Designing a nanobody against a Streptomyces STAS domain-containing protein

The starting design is a 120-residue nanobody that sits across helices and an adjoining loop of its target, a Streptomyces STAS domain-containing protein. All structures and binding outcomes here are computed, and none is measured.

Target: MFGLQVDHDPDGAVVRVEGDLDYETHRELVDAVTPLLTTGDAPRDRSAGLVRLNFAGLRCLDSSGLSALLLLRRRADEAGVRLVLEERPVALERVLEMTGTLGHLTAPEQASGGQGRPGTG

Starting design: DVQLVESGGGLVQAGGSLRLSCAASGFTSGNSIMYWGRQAPGKGREWVSFIIQVSGYTAYASSVKGRFTISRDNAKNTLYLQMNNLKPEDTALYYCAKLDLSLDDVSWSWGQGTQVTVSS

The predicted pose of the binder on its target:
């Protein structure tokens, strides 16, 4: 069963993902996370701009799920919000490695420009 | 069972353009990711660009972003790579590939490749 739990703390939001992230569930994740990426005015951008996606309960994902993660990373970058993918199970790691997206989705934000290092399987 | 056949490679001067095609037989919809990859002489393989079928999400390696464009024609079951402002370092054998990524299983299909040579 797919589930999302959103928690807030002083450092930002944590979104805990359970079950399968796929063609039936990916929009629910996008809809839950996207509002968290809009932090209002820029003056407090240093401390309020963190969203953590916790995947300890994730079972599997398909290309719809991967597409959702990539979209959210792009939106976070555009908003200047740090997006961190935590507690990634083997199933998620394997998909990110074999699709060549691990570096892009998990690397720290660089000083300028986007990621230039797609992974290889 | 799908077969992928690339075409459109060749010799071109630096600054020129080429359009690669990848015709797929037996292509299925769903959880597919279509790739263009390349292998330069003496180097390992790298992905260049991909498109996720269900969303249309596209991505590019930083070395080609702004110069290359991936696209699809679903009616023709064909993947394209438009390559502009080519540089000698783009010289490589270019492959298309299809990754079927579902909850149940993961499988790859590969093309044979088409050679692109960019002269200075």
């Amino acid at each position: 069963m797919f589930g999302l739990q959103v928690d807030h703390d002083p450092d930002g939001a944590v979104v805990r993902v359970e079950g399968d992230l796929d063609y039936e569930t990916h929009r629910e994740l996008v809809d839950a996370v996207t509002p968290l990426l809009t932090t209002g005015d820029a003056p407090r951008d240093r401390s309020a701009g963190l969203v953590r996606l916790n995947f300890a309960g994730l079972r599997c994902l398909d290309s719809s799920g991967l597409s959702a993660l990539l979209l959210l990373r792009r939106r976070a970058d555009e908003a200047g919000v740090r997006l961190v993918l935590e507690e990634r199970p083997v199933a998620l790691e394997r998909v990110l490695e074999m699709t060549g997206t691990l570096g892009h989705l998990t690397a720290p934000e660089q000083a300028s420009g986007g990621q230039g290092r797609p992974g290889t399987g | 069972d799908v077969q992928l056949v690339e075409s459109g490679g060749g010799l071109v001067q630096a600054g020129g353009s080429l359009r690669l095609s990848c015709a797929a037989s037996g292509f299925t919809s769903g959880n597919s990711i279509m790739y263009w990859g390349r292998q330069a002489p003496g180097k390992g393989r790298e992905w260049v660009s991909f498109i996720i079928q269900v969303s249309g999400y596209t991505a590019y390696a930083s070395s080609v972003k702004g110069r290359f464009t991936i696209s699809r024609d679903n009616a023709k079951n064909t993947l394209y790579l438009q390559m502009n402002n080519l540089k000698p370092e783009d010289t490589a054998l270019y492959y298309c590939a299809k990754l079927d990524l579902s909850l149940d299983d993961v499988s790859w299909s590969w093309g044979q490749g088409t050679q692109v040579t960019v002269s200075s």

Numbering is sequential along each chain, not by antibody convention, and mutations always belong to the binder.

In CDR3, L101 lies against target D62, S63, L66 and V95, while L103 reaches the target's C60 and L61 loop. Binder Y35 hydrogen-bonds to the target T99 backbone, and CDR2 covers the target helix from S63 to L70. Each variant is compared with the parent sequence, the best design so far.

1. Problem: Is I33M + L101N likely to gain or lose affinity? I33 touches target S63, and L101 touches target D62, S63, L66 and V95. Solution: It is likely to lose a great deal. No reliable pose emerges, plausibly because polar asparagine suits the hydrophobic target L66 and V95 poorly.

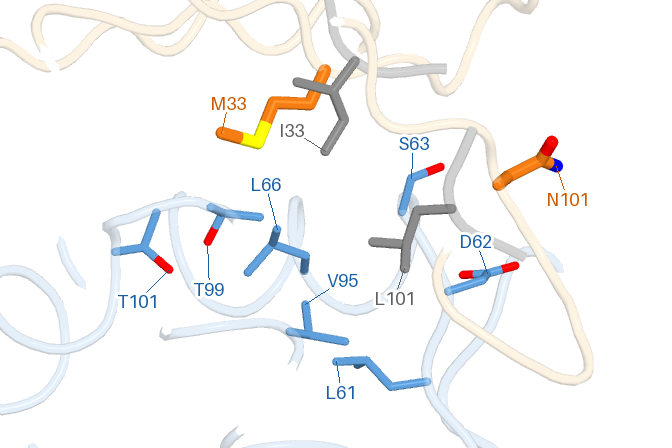
L101N and I33M near target S63, L66 and V95, with old side chains gray, new ones orange and target residues blue. Each close-up shows one of several predicted models, with close polar atoms joined by dashes; the text follows the consensus of the predictions, so the two can differ.

2. Problem: Would you expect N31L + Y35H + Y57Q + L101Q to help engagement? N31 grazes target D62 and S63, the tyrosines hydrogen-bond to target T99 and R74, and L101 covers target L66 and V95. Solution: No, it is predicted to hinder engagement severely. The binder cannot be placed reliably, and either the lost tyrosines or another amide at 101 could be responsible.

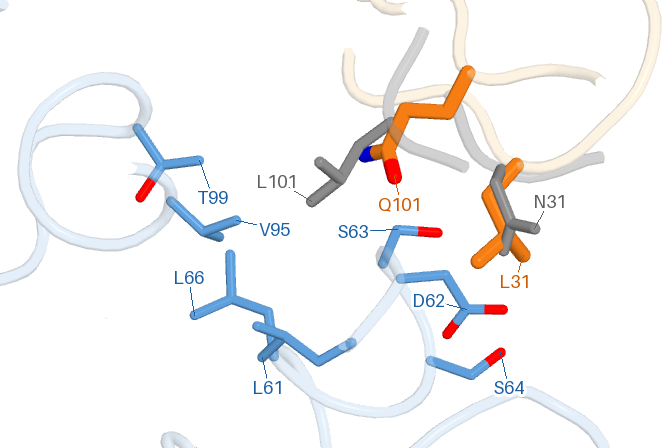
L101Q and N31L, overlaid on the earlier pose, near target D62, S63 and V95.

3. Problem: Might Q53V + D104Y make a weaker binder? Neither original residue touches the target consistently. Solution: It is predicted to be stronger, in fact, and becomes the parent sequence. The pose shifts, Y104 brushes target D20 and R59, and V53 makes no lasting contact. Removing a negative charge near target D20 may help, though these light contacts explain little.

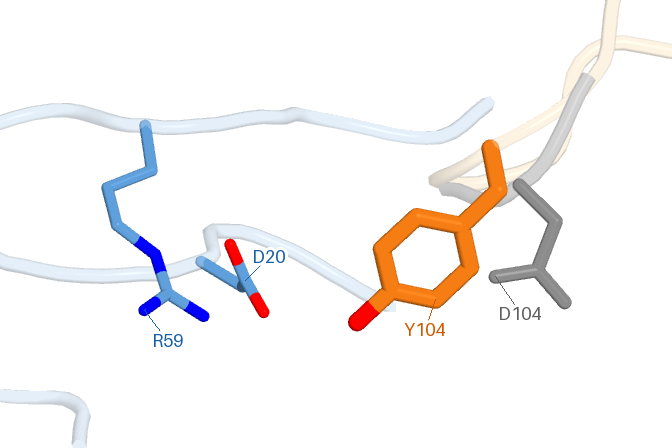
D104Y beside target D20 and R59.

4. Problem: How does L101F + V106L compare with the parent sequence? L101 touches target D62, S63 and V95, with a backbone hydrogen bond to S63, and V106 meets target M98. Solution: It probably underperforms. F101 adds target L66 and L106 keeps target M98, but the pose shifts and L103 leaves target D20 and D22. The combined bulk may displace CDR3.

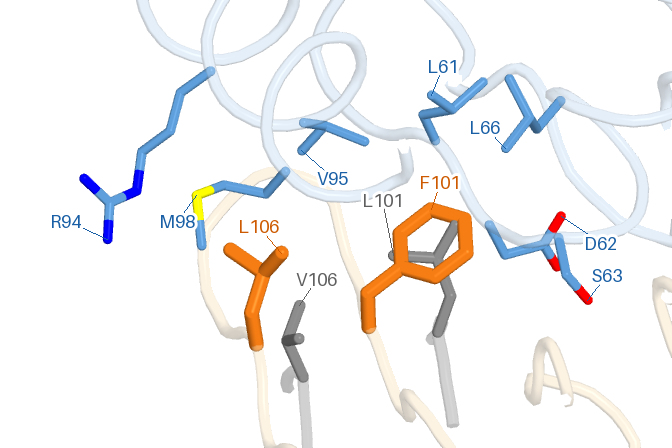
L101F and V106L near target L66, V95 and M98.

5. Problem: Does Y35F + F50Y + Y57L + L101N strengthen binding? Y35 and Y57 hydrogen-bond to target T99 and R74, F50 touches target T101 and H104, and L101 reaches target V95. Solution: No, predicted binding is much weaker, with no dependable pose. Losing both tyrosines' hydroxyls may compound the cost of asparagine at 101.

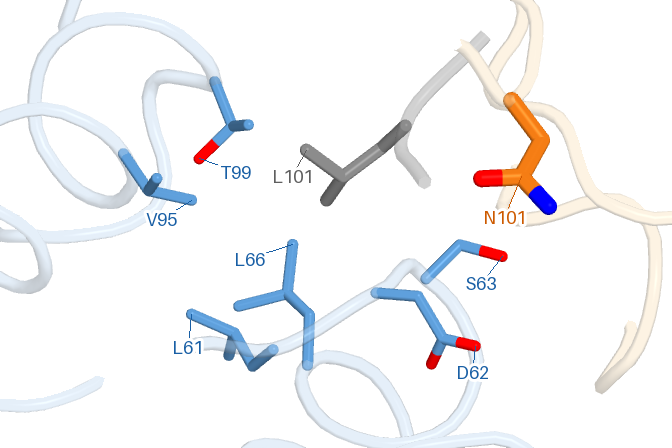
L101N, overlaid on the earlier pose, near target S63, L66 and V95.

6. Problem: Assess whether L103I + V106P gains or loses affinity. L103 lies along target D20, D22 and C60 through D62, and V106 touches target M98. Solution: It is likely to lose affinity. P106 keeps target M98, but I103 disengages and L101 loses target D62 and V95. Rigid proline and beta-branched isoleucine may reshape CDR3.

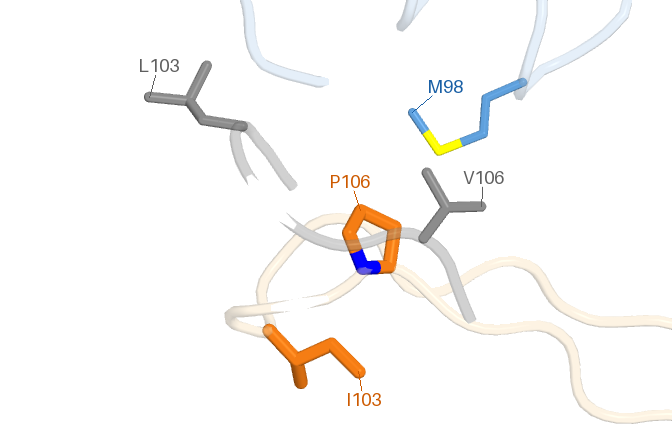
L103I and V106P with target M98, the old binder overlaid on the new pose.

7. Problem: Should G30T + N31S + L101Y + S102L help engagement? G30, N31 and S102 skim the target's L61 to S63 stretch, while L101 rests on target D62, S63 and V95. Solution: No, engagement is expected to suffer greatly. No convincing pose appears, perhaps because tyrosine's hydroxyl is costly to bury at 101, though the other mutations may contribute.

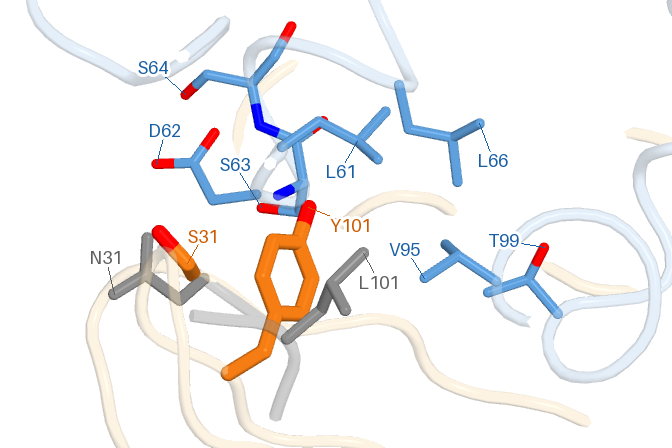
L101Y and N31S, overlaid on the earlier pose, near target D62, S63 and V95.

8. Problem: Does Y35T + L101F make a weaker binder? Y35 hydrogen-bonds to the target T99 backbone, and L101 contacts target D62, S63 and V95. Solution: Yes, it is predicted to be weaker. F101 adds target L61 and L66, but T35 loses contact and L103 slips off target D20, D22 and L61. Threonine is probably too short to replace tyrosine.

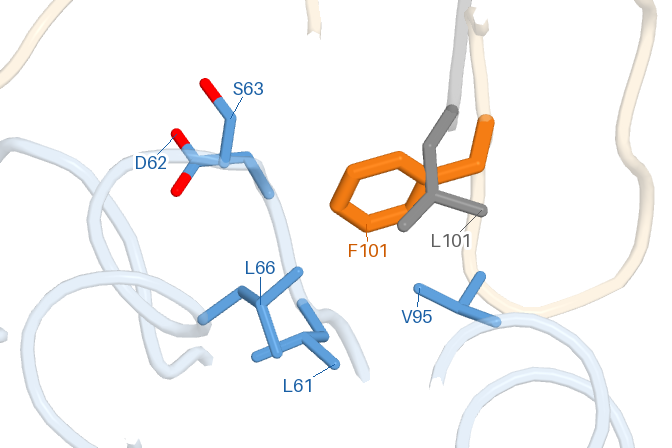
L101F near target L61, L66 and V95, the old binder overlaid on the new pose.

9. Problem: Evaluate G30I + V53R + V54I + L103I against the parent sequence. G30 grazes target S63, V53 has no regular partner, V54 touches target S64, and L103 spans target D20, D22 and C60 through D62. Solution: It probably underperforms. I54 adds target Y23, but I103 retains only target C60 and L61, suggesting that leucine's shape fits better.

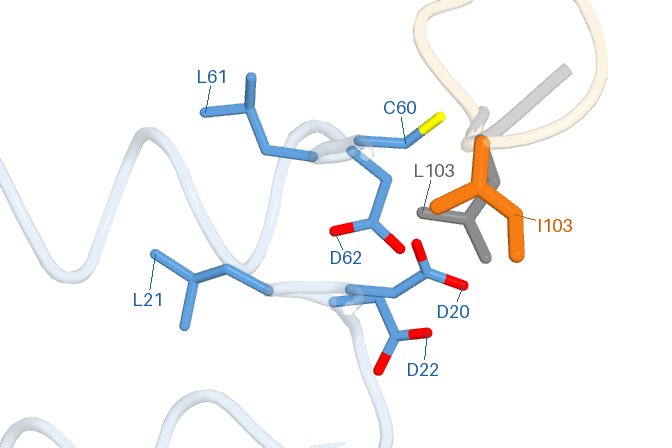
L103I near target D20, D22, C60 and L61.

10. Problem: Does T28I + G30D + L101F + D105S strengthen binding? T28 and D105 lack stable contacts, G30 grazes target S63, and L101 meets target D62, S63 and V95. Solution: Yes, predicted binding strengthens, and this becomes the parent sequence. In a shifted pose, F101 adds target L61, L66 and T99, N31 hydrogen-bonds to target S63, and L103 moves onto target A91, L92 and V95. The ring may fill this hydrophobic patch better. However, it also appears in the losing variants 4 and 8, so the other mutations may matter despite making no lasting contact.

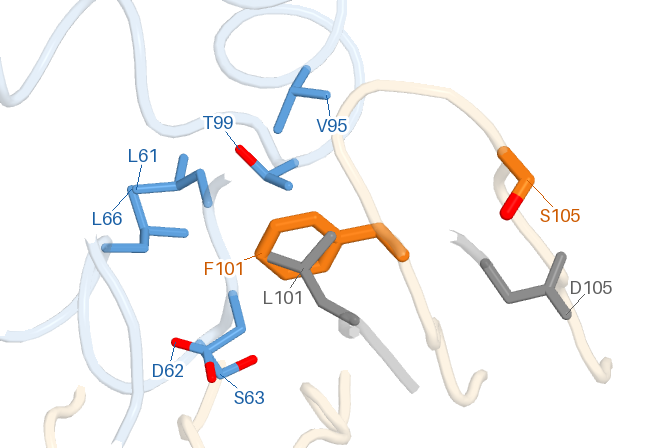
L101F and D105S with target L61, L66, V95 and T99.

11. Problem: Is F50W + V54I + Y57S + W108M likely to gain or lose affinity? F50 touches target T101 and H104, V54 target S63 and S64, and Y57 target L70, while W108 skims target M98. Solution: A large loss is predicted. W50 hydrogen-bonds to the target T99 backbone as Y35 loses that bond, I54 moves to target Y23, and S57 leaves target L70. The larger ring at 50 may push the binder out of register.

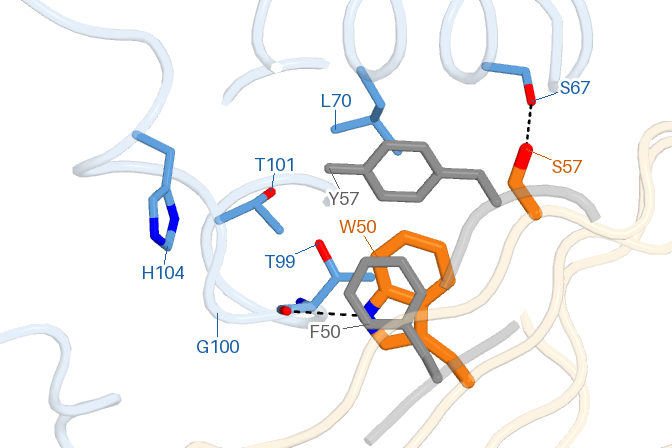
F50W and Y57S near target S67, L70 and T99.

12. Problem: Would you expect I28T + T58I + F101L + V106L to help engagement? I28 and T58 lack regular partners, F101's contacts include target L61, L66 and T99, and V106 touches target M98. Solution: No, it is expected to hinder engagement. The I58 backbone hydrogen-bonds to target R74, but L101 misses target L61 and T99, and N31 loses its bonds to target S63. These losses may outweigh the gains.

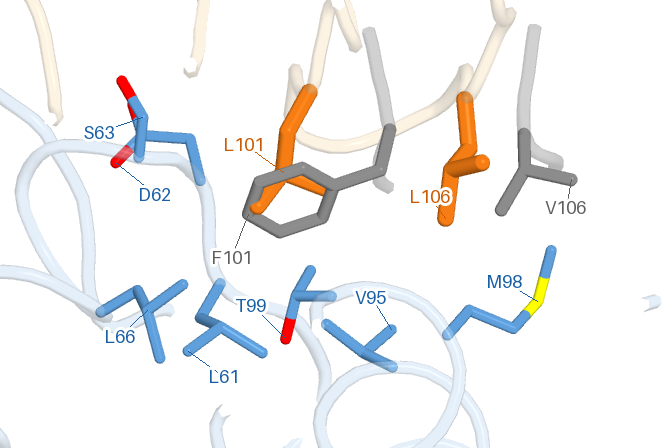
F101L and V106L near target L61, V95 and M98.

13. Problem: Might S32N + I52T + S55H + L99G make a weaker binder? S32 grazes target S63, I52 covers target S63, L66 and S67, S55 hydrogen-bonds to target S67, and L99 meets target T99. Solution: Yes, it is predicted to be far weaker, and no trustworthy pose remains. Shrinking I52 and L99 probably removes hydrophobic packing, while histidine may crowd the helix.

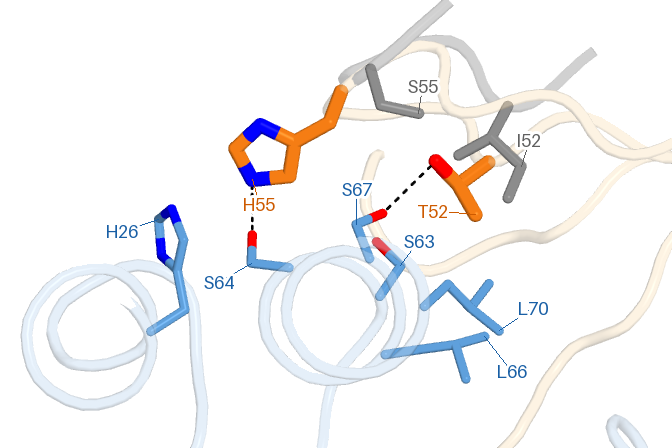
I52T and S55H near target S63, L66 and S67.

14. Problem: How does S55N + F101L + L103I + Y104S compare with the parent sequence? S55 bonds to target S67, F101 and L103 share target L61 and V95, and Y104 brushes target R59. Solution: It probably underperforms by a wide margin. N55 keeps the bond, but L101 loses target L61, L66 and T99, I103 trades target A91, L92 and V95 for aspartates, and S104 disengages. Reduced hydrophobic burial is a likely cause.

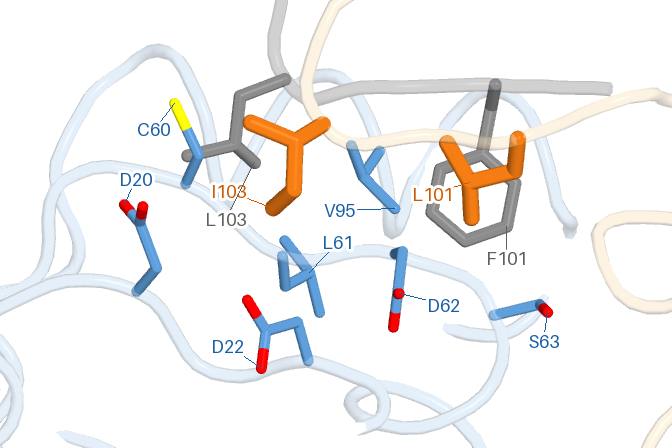
L103I and F101L near target D20, L61 and V95, the old binder overlaid on the new pose.

15. Problem: Does N31L + A59S + L103H + Y104E strengthen binding? N31 hydrogen-bonds to target S63, A59 touches target H104, L103 covers target C60, L61, A91, L92 and V95, and Y104 brushes target R59. Solution: No, modelled binding is much weaker. L31 reaches target Y23 but bonds to target S63 only through its backbone, H103 retains only target C60, and S59 and E104 lose contact. Polar histidine probably suits the hydrophobic patch poorly.

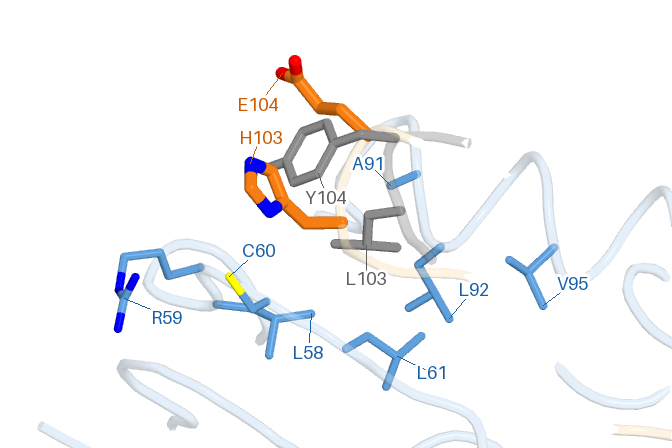
L103H and Y104E near target R59, C60 and L92.

16. Problem: Assess whether T58I + F101L + V106L + S107N gains or loses affinity. T58 and S107 lack stable contacts, F101 reaches target L61, L66 and T99, and V106 touches target M98. Solution: Likely neither; predicted affinity holds, and the parent sequence stays. Contacts change much as in variant 12, but Y104 also hydrogen-bonds to target R59, which may compensate. Keeping I28 or adding N107 could account for the difference.

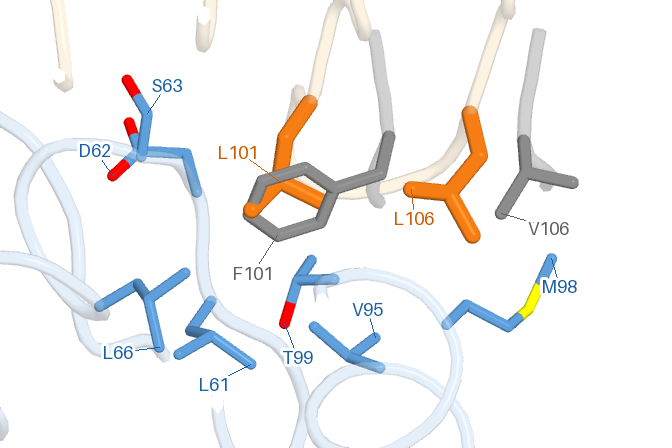
F101L and V106L near target L66, V95 and M98.

The best design is variant 10, which carries T28I + G30D + Q53V + L101F + D104Y + D105S relative to the start. It is predicted to bind far better than the starting design, with a confidently modelled interface.

Final design: DVQLVESGGGLVQAGGSLRLSCAASGFISDNSIMYWGRQAPGKGREWVSFIIVVSGYTAYASSVKGRFTISRDNAKNTLYLQMNNLKPEDTALYYCAKLDFSLYSVSWSWGQGTQVTVSS

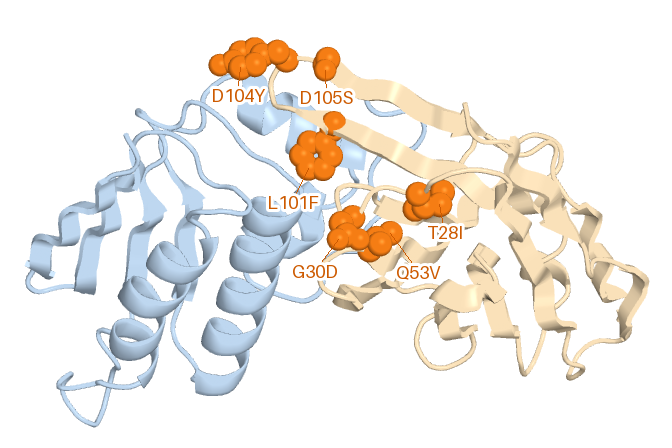
The final complex, with the target pale blue, the binder pale orange and side chains that differ from the start as orange spheres.

The predictions favor a hydrophobic center in CDR3: phenylalanine, or in some backgrounds leucine, at 101 against target L66 and V95, and leucine at 103 against target C60, L61 and L92. Around it, they favor tyrosine at 35 bonding to the target T99 backbone, asparagine at 31 bonding to target S63, and a small polar residue at 55 for target S67. Binder F50, I52, Y57, L99 and V106 supply the surrounding aromatic and aliphatic packing.

They disfavor amides or tyrosine at 101, isoleucine or histidine at 103, replacing Y35, enlarging F50, and shrinking I52, Y57 or L99. Every variant combines mutations, so each of these preferences is an inference.